Shaping a nanobody against a cyclophilin-like domain

How does a binder grip a surface where aromatic rings lie among hydroxyls, an acidic side chain and exposed backbone? Covering the rings rewards greasy side chains, but polar groups that lose their water need new partners. A nanobody faces that problem on this cyclophilin TM1367-like domain-containing protein from unclassified Planctomycetota. Every structure and outcome here is computed, and none rests on a binding measurement.

Target: MTATLNDSNTAAELLKILPVDSTAQRWGDEVYFSIPLEAAAEDAQAEVPSGTIAYWPEGQGFCIFFGQTPYSPVNVLGQTDGDASEFSKVGAGDPIRIEKA

Starting nanobody: QVKLEESGGGSVQAGGSLRLSCAASGHTSGILASGWFRQVPGKEREGVARIFVKSGYTWYADSVRDRFTISQDNAKNTVYLQMNSLKLEDTAIYYCTLLQYDPDDPTLFVQVWGQGTQVTVSS

In silico complex, binder last:
Amino acid sequence: MTATLNDSNTAAELLKILPVDSTAQRWGDEVYFSIPLEAAAEDAQAEVPSGTIAYWPEGQGFCIFFGQTPYSPVNVLGQTDGDASEFSKVGAGDPIRIEKA
Amino acid sequence: QVKLEESGGGSVQAGGSLRLSCAASGHTSGILASGWFRQVPGKEREGVARIFVKSGYTWYADSVRDRFTISQDNAKNTVYLQMNSLKLEDTAIYYCTLLQYDPDDPTLFVQVWGQGTQVTVSS
Repeated sequence: MTATLNDSNTAAELLKILPVDSTAQRWGDEVYFSIPLEAAAEDAQAEVPSGTIAYWPEGQGFCIFFGQTPYSPVNVLGQTDGDASEFSKVGAGDPIRIEKA
Repeated sequence: QVKLEESGGGSVQAGGSLRLSCAASGHTSGILASGWFRQVPGKEREGVARIFVKSGYTWYADSVRDRFTISQDNAKNTVYLQMNSLKLEDTAIYYCTLLQYDPDDPTLFVQVWGQGTQVTVSS
């Protein structure tokens, strides 16, 4: 699945570290995983629509929301281009990779 | 390895209060967040509350907001759930959980679960 990044500073820094391979975690209708990006909070949001991709500063995590609100404020990075409900198929412990399209 | 021990569960009448505790032992470095899920028999488990170690930010499910309070004692690696104004629908098995960096590979997250403690609310 592809996603469209916004023009935030955090999104620009994310592009510098791609590709990333990690291991997925689940918390309700959210998939998240560790990434090697260190970034401060940037207009962090506590509510986001389904399909939002975001960065979690406290845990240095990449988050994909598909029905769950963030449990902590997150830097919004952009939106998935496809149907985000497809991430319901991702289980904890599944390998996950993000890369430039 | 991290081990979680829940305590404080039991039976209480509606309107009453209970306080759950969860103590972490073992490899307690790199803890990012702690929290509580609950499961009603025959239903999916649901998130109840979460607290983040560095920021102190707290999250609550709408069904428990303003009645439950999560807190932490970082010196004791212990998280607490104060449950006030308990209702019949709060009856469930309550599971402590924490999120930490994997001690064997700190580039990854790991979620650790307790064994669960029963909370029963009666009329």

Numbering runs sequentially along each chain, not by an antibody scheme. All substitutions are in the nanobody, and each candidate is built on and compared with the reference, the best design so far.

1. Problem: Y57 in CDR2 lies against target Y71, S72 and P73. What does Y57L do? Solution: The candidate ranks lower, with no reliable binding pose. Leucine keeps the greasiness but probably misses the flat face that a ring offers this loop.

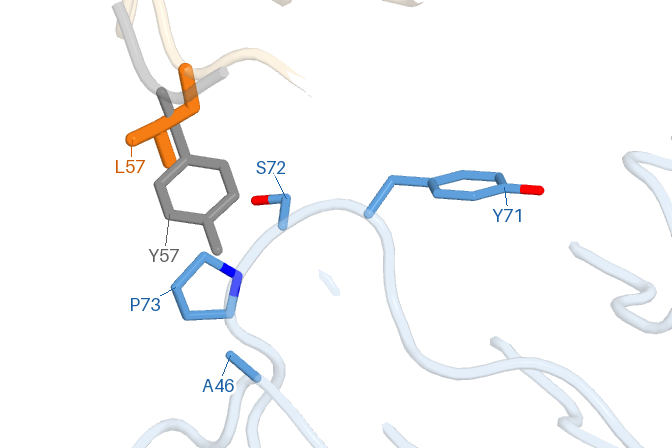
Y57L beside target Y71, S72 and P73, with the old side chain gray, the new one orange and target residues blue. The close-ups each come from a single predicted structure, whose polar contacts are dashed; a bond that most other predictions lack is treated as absent in the text.

2. Problem: F52, also in CDR2, contacts target W56, Y71 and S72. How does F52A fare? Solution: Predicted affinity rises, and this becomes the reference. A52 only grazes target E58 and S72; binder L108 gains target T23, while binder L32 loses target W56. Removing the ring may let the nanobody settle more comfortably.

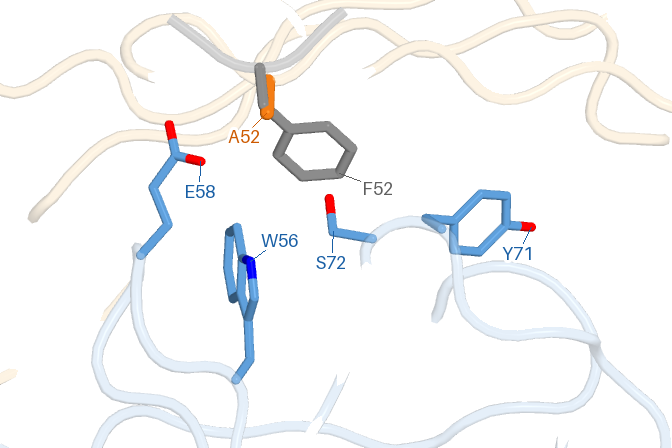
F52A with target W56, E58, Y71 and S72.

3. Problem: F109 in CDR3 nestles among target Q25, Y32, F33, S34, W56, G59 and G61, its backbone hydrogen-bonded to Q25. What follows from F109Y? Solution: Predicted binding is about the same, so the reference stays. The hydroxyl bonds to the backbone of target G59 and G61, while binder Q111 loses target W27. The new bonds may only repay the cost of burying a hydroxyl.

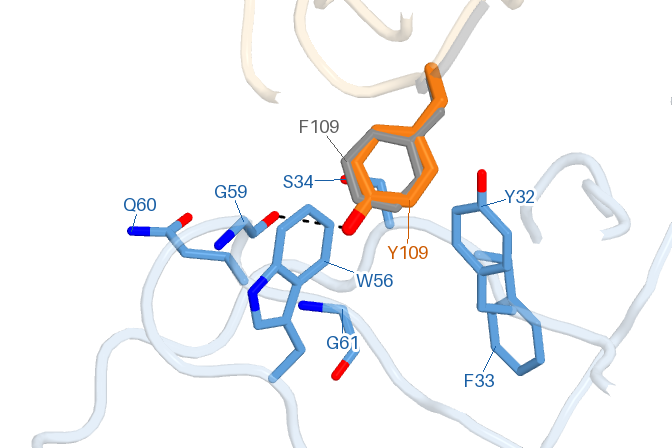
F109Y with target Y32, W56, G59 and G61.

4. Problem: In CDR2, R50 touches target W27 and Y71, while W59 touches Y71 and hydrogen-bonds to target T69. What about R50W+W59I? Solution: The modelled interaction gets weaker, and the pose becomes uncertain. Isoleucine cannot make that bond, and tryptophan may crowd position 50, but their effects are not separated.

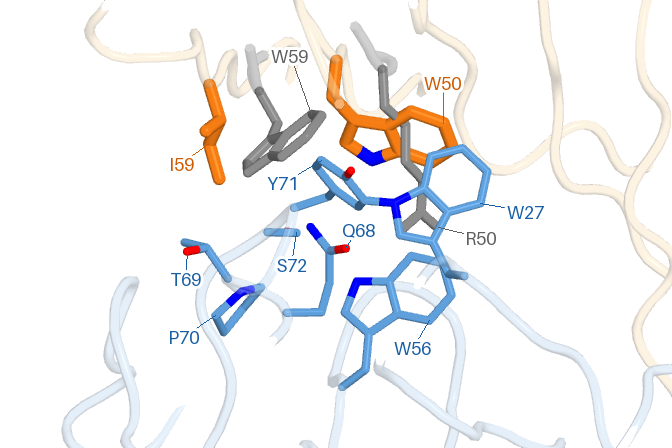
R50W+W59I with target W27, T69 and Y71.

5. Problem: Y57 covers target Y71, S72 and P73, and L99 in CDR3 meets target Y32 and W56. Where does Y57K+L99I rank? Solution: Far lower, without a dependable pose. Losing the ring at 57 again plausibly contributes, and isoleucine's branch near the backbone may fit poorly at 99.

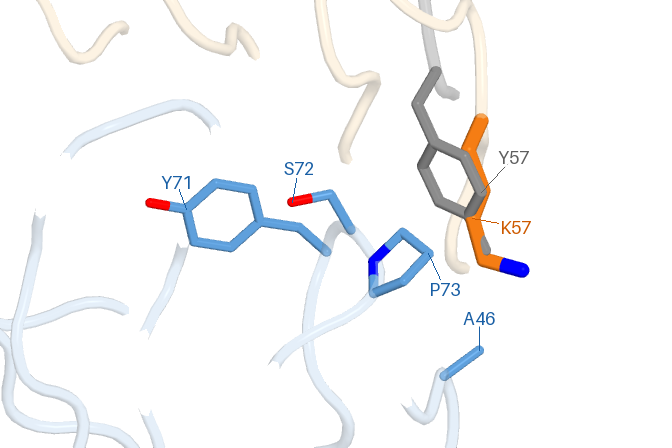
Y57K with target Y71, S72 and P73.

6. Problem: L32 in CDR1 rests on target G59, and L108 in CDR3 on target S22 and T23. What happens with L32P+L108D? Solution: Predicted affinity falls sharply, and no clear placement emerges. Proline could distort CDR1, and aspartate puts charge where leucine packed; either could be responsible.

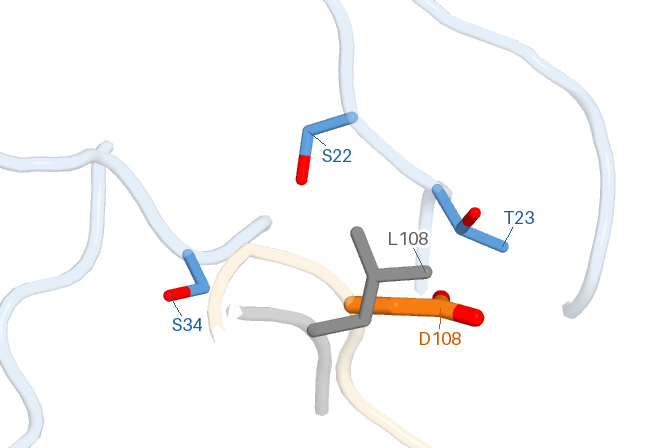
L108D with target S22, T23 and S34.

7. Problem: L99 sits against target Y32 and W56. How does L99M compare? Solution: Predicted binding is weaker. Methionine reaches the same rings, but binder L108 loses target T23 and binder F109 stops packing against target Q25. Leucine's shape may hold the rest of CDR3 in place better.

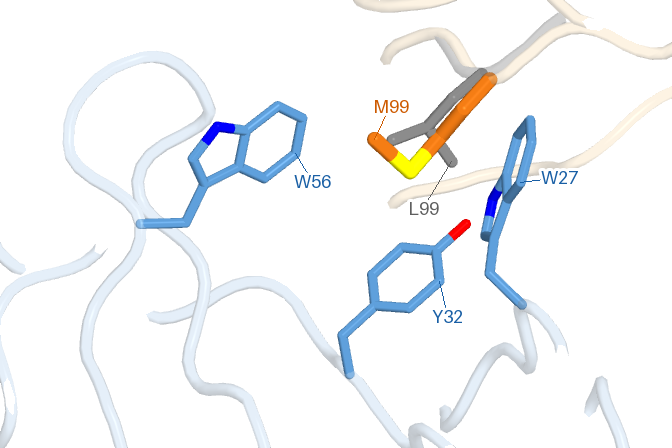
L99M with target W27, Y32 and W56.

8. Problem: W59 bonds to target T69 and leans on target Y71. What does W59M bring? Solution: Predicted affinity decreases. M59 merely touches T69. Binder R50 gains a salt bridge to target E30 and a bond to T69's backbone, and binder A33 reaches Y71, but CDR3 loses contacts with target T23, Q25 and W27. These gains apparently cannot replace an indole that both packs and donates a hydrogen bond.

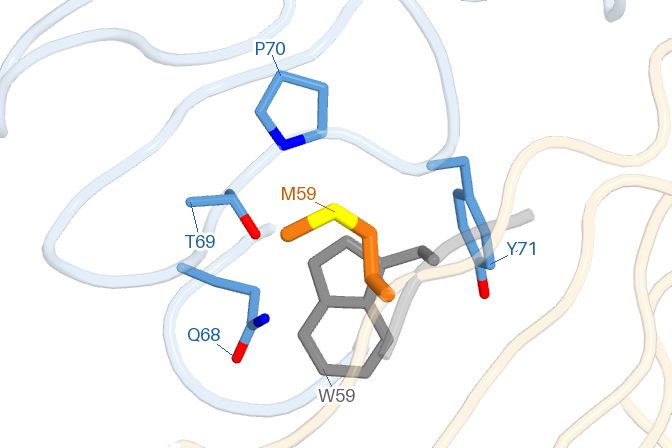
W59M with target T69, P70 and Y71.

9. Problem: L32 contacts target G59. What is the effect of L32G? Solution: The modelled interaction gets much weaker, with no trustworthy pose. So modest a contact hardly explains this; leucine may also support the shape of CDR1.

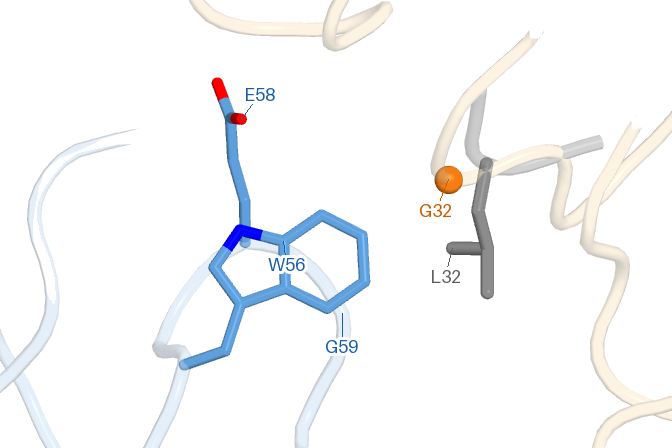
L32G with target W56, E58 and G59.

10. Problem: Y101 in CDR3 hydrogen-bonds to the backbone of target G59. How does Y101F rank? Solution: It ranks lower. F101 just brushes target S34 and G59, and binder L108 loses target T23. Only the hydroxyl is removed, so its bond probably helps anchor the loop.

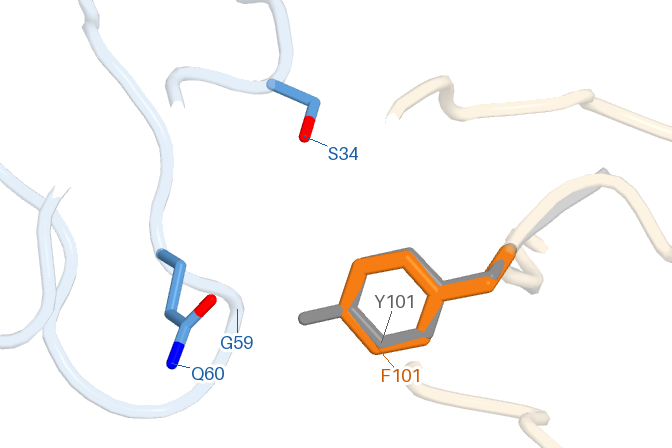
Y101F with target S34, G59 and Q60.

11. Problem: V110 in CDR3 skims target Q25. What comes of V110S? Solution: Predicted affinity is essentially unchanged, and the reference stands. Serine skims Q25 too, suggesting that this side chain does little directly at the interface.

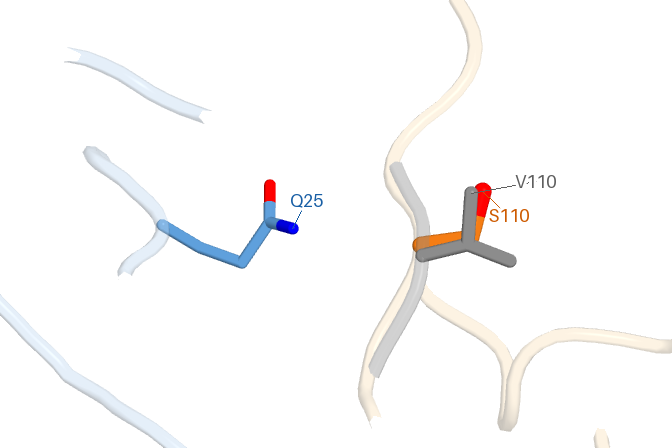
V110S with target Q25.

12. Problem: Return to L32, against target G59. What does L32Y do? Solution: Predicted binding is far weaker, and the nanobody cannot be placed with confidence. With glycine also disfavored, this position seems to need a side chain of about leucine's size and shape.

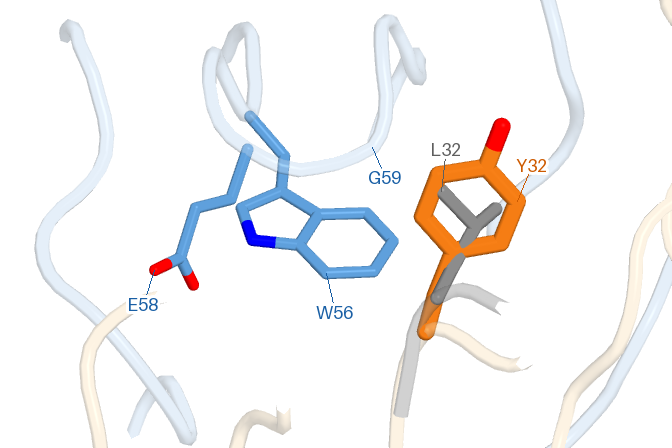
L32Y with target W56, E58 and G59.

13. Problem: F109 fills the pocket around target Y32 and W56, and V110 grazes target Q25. What about F109Y+V110L? Solution: Predicted affinity increases, and both substitutions enter the reference. Y109 again bonds to the backbone of target G59 and G61, though its backbone bond to Q25 goes, as does binder Q111's contact with target W27. L110 makes no lasting contact. Since F109Y alone is neutral, the gain seems to need L110, alone or in combination, for reasons the contacts do not reveal.

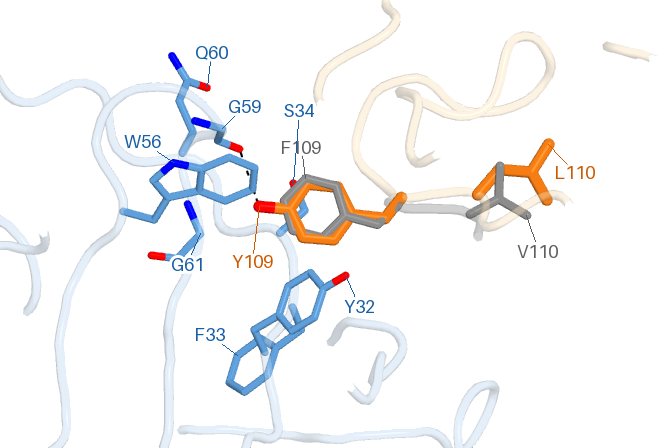
F109Y+V110L with target Y32, W56, G59 and G61.

14. Problem: Y109 now packs in that pocket and bonds to target G59 and G61. How does Y109G fare? Solution: It ranks far lower and has no convincing pose. Glycine presumably leaves the pocket empty while loosening CDR3.

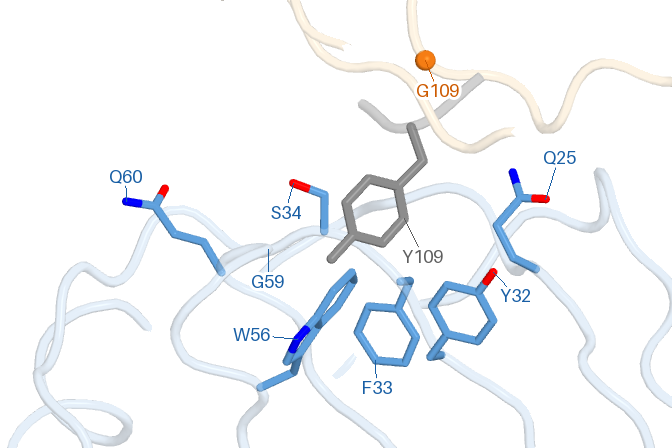
Y109G, laid onto the earlier design's pose, with target Q25, Y32, W56 and G59.

15. Problem: L99 and Y109 both contact target Y32 and W56. What results from L99Y+Y109N? Solution: Predicted affinity drops steeply, leaving the pose in doubt. A ring at 99 evidently does not make up for the one removed at 109; crowding, lost packing or both may be involved.

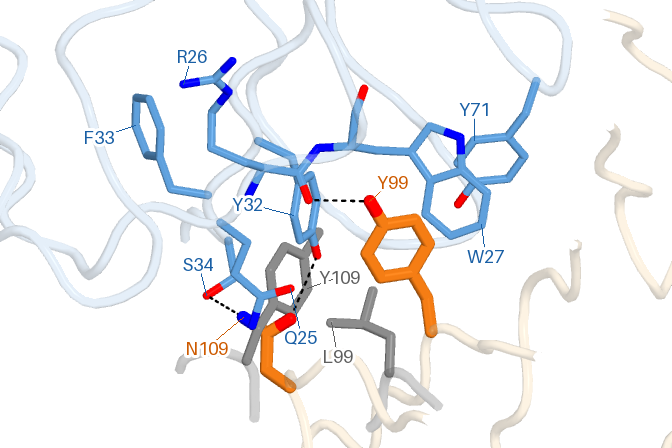
L99Y+Y109N with target Q25, W27, Y32 and F33.

16. Problem: G35 in CDR1 lies at the edge of target W27, while Y109 occupies its pocket by target Y32 and W56. What about G35S+Y109R? Solution: The modelled interaction gets far weaker, with no well-defined pose. Arginine probably substitutes poorly for a buried ring, although serine's share is unknown.

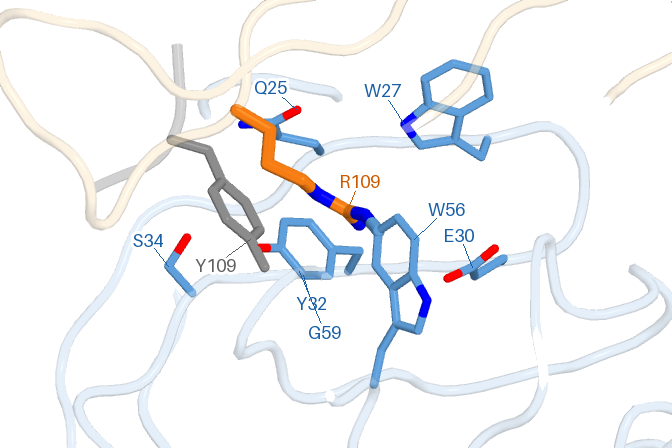
Y109R with target Q25, Y32, W56 and G59.

17. Problem: T97 at the base of CDR3 touches target W27, and L110 has no stable target partner. Where does T97D+L110K rank? Solution: Higher, and both are carried forward. D97 makes no persistent contact, and K110 only brushes target Q25. Binder A33 gains target Y71, while binder Q111 loses its bond to target Y32. The contacts offer no clear explanation, and neither substitution can be credited alone.

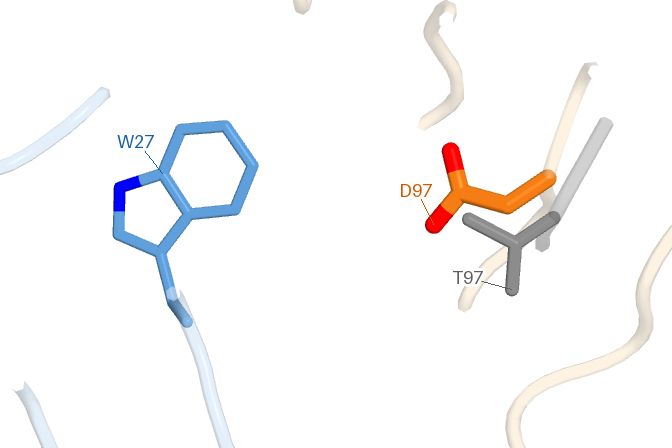
T97D with target W27.

18. Problem: A52 lies just within reach of target E58, Y71 and S72. What does A52T do? Solution: Predicted binding is stronger, making this the reference. T52 hydrogen-bonds to E58 and packs against Y71. Threonine seems to serve both the acid and the ring without phenylalanine's bulk.

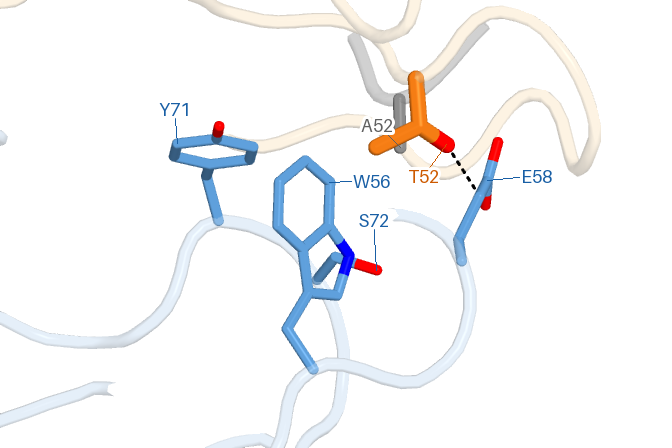
A52T with target W56, E58, Y71 and S72.

19. Problem: T52 engages target E58 and Y71, and L99 contacts target Q25, Y32 and W56. What follows from T52S+L99M? Solution: Predicted affinity falls a long way, so the reference stays. S52 bonds to the backbone of Y71, giving up the E58 bond and the packing, and M99 loses Q25. L99M is already unfavorable alone, and losing threonine's methyl may add to the cost.

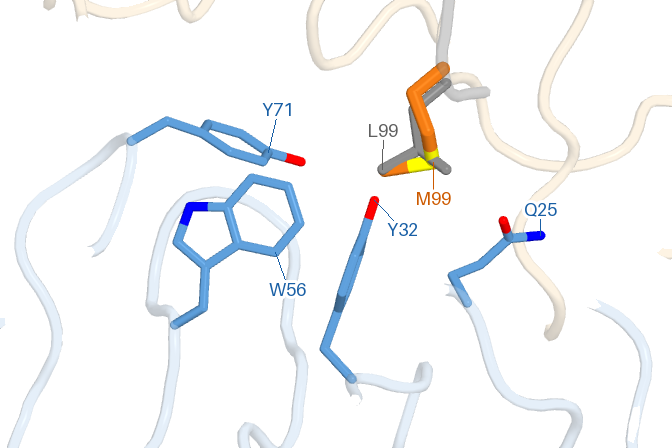
L99M with target Q25, Y32 and W56.

The best design is candidate 18, which differs from the start by F52T+T97D+F109Y+V110K. It ranks far higher than the starting nanobody, and its interface is predicted with confidence.

Final nanobody: QVKLEESGGGSVQAGGSLRLSCAASGHTSGILASGWFRQVPGKEREGVARITVKSGYTWYADSVRDRFTISQDNAKNTVYLQMNSLKLEDTAIYYCDLLQYDPDDPTLYKQVWGQGTQVTVSS

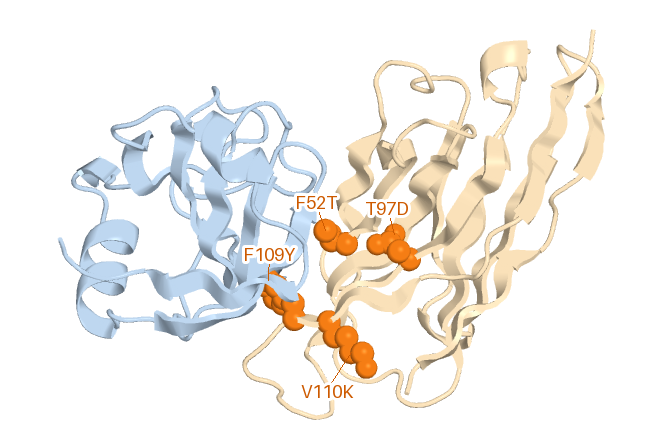
The final complex, with the target pale blue, the nanobody pale orange and the side chains that differ from the start as orange spheres.

What, then, does this target want? The predictions favor an aromatic ring at binder 109, either phenylalanine or tyrosine, in the pocket around target Y32 and W56. Beside it they favor leucine at 99 and the hydroxyl of binder Y101 reaching the backbone of target G59. Binder L32, also against G59, fares better than every replacement tried.

In CDR2, they favor Y57 and W59 around target Y71, and a small side chain at 52, with threonine best because it appears to combine packing with a bond to target E58. Binder K54 and S55 also hold E58, and binder F37 and R50 cover target W27, though none is tested alone. Binder D97 and K110 are supported only as a pair.

The changes to avoid, by these predictions, are removing the ring at 57, 59 or 109, restoring bulk at 52, dropping the hydroxyl at 101, and replacing leucine at 32 or 99, even with something similarly hydrophobic.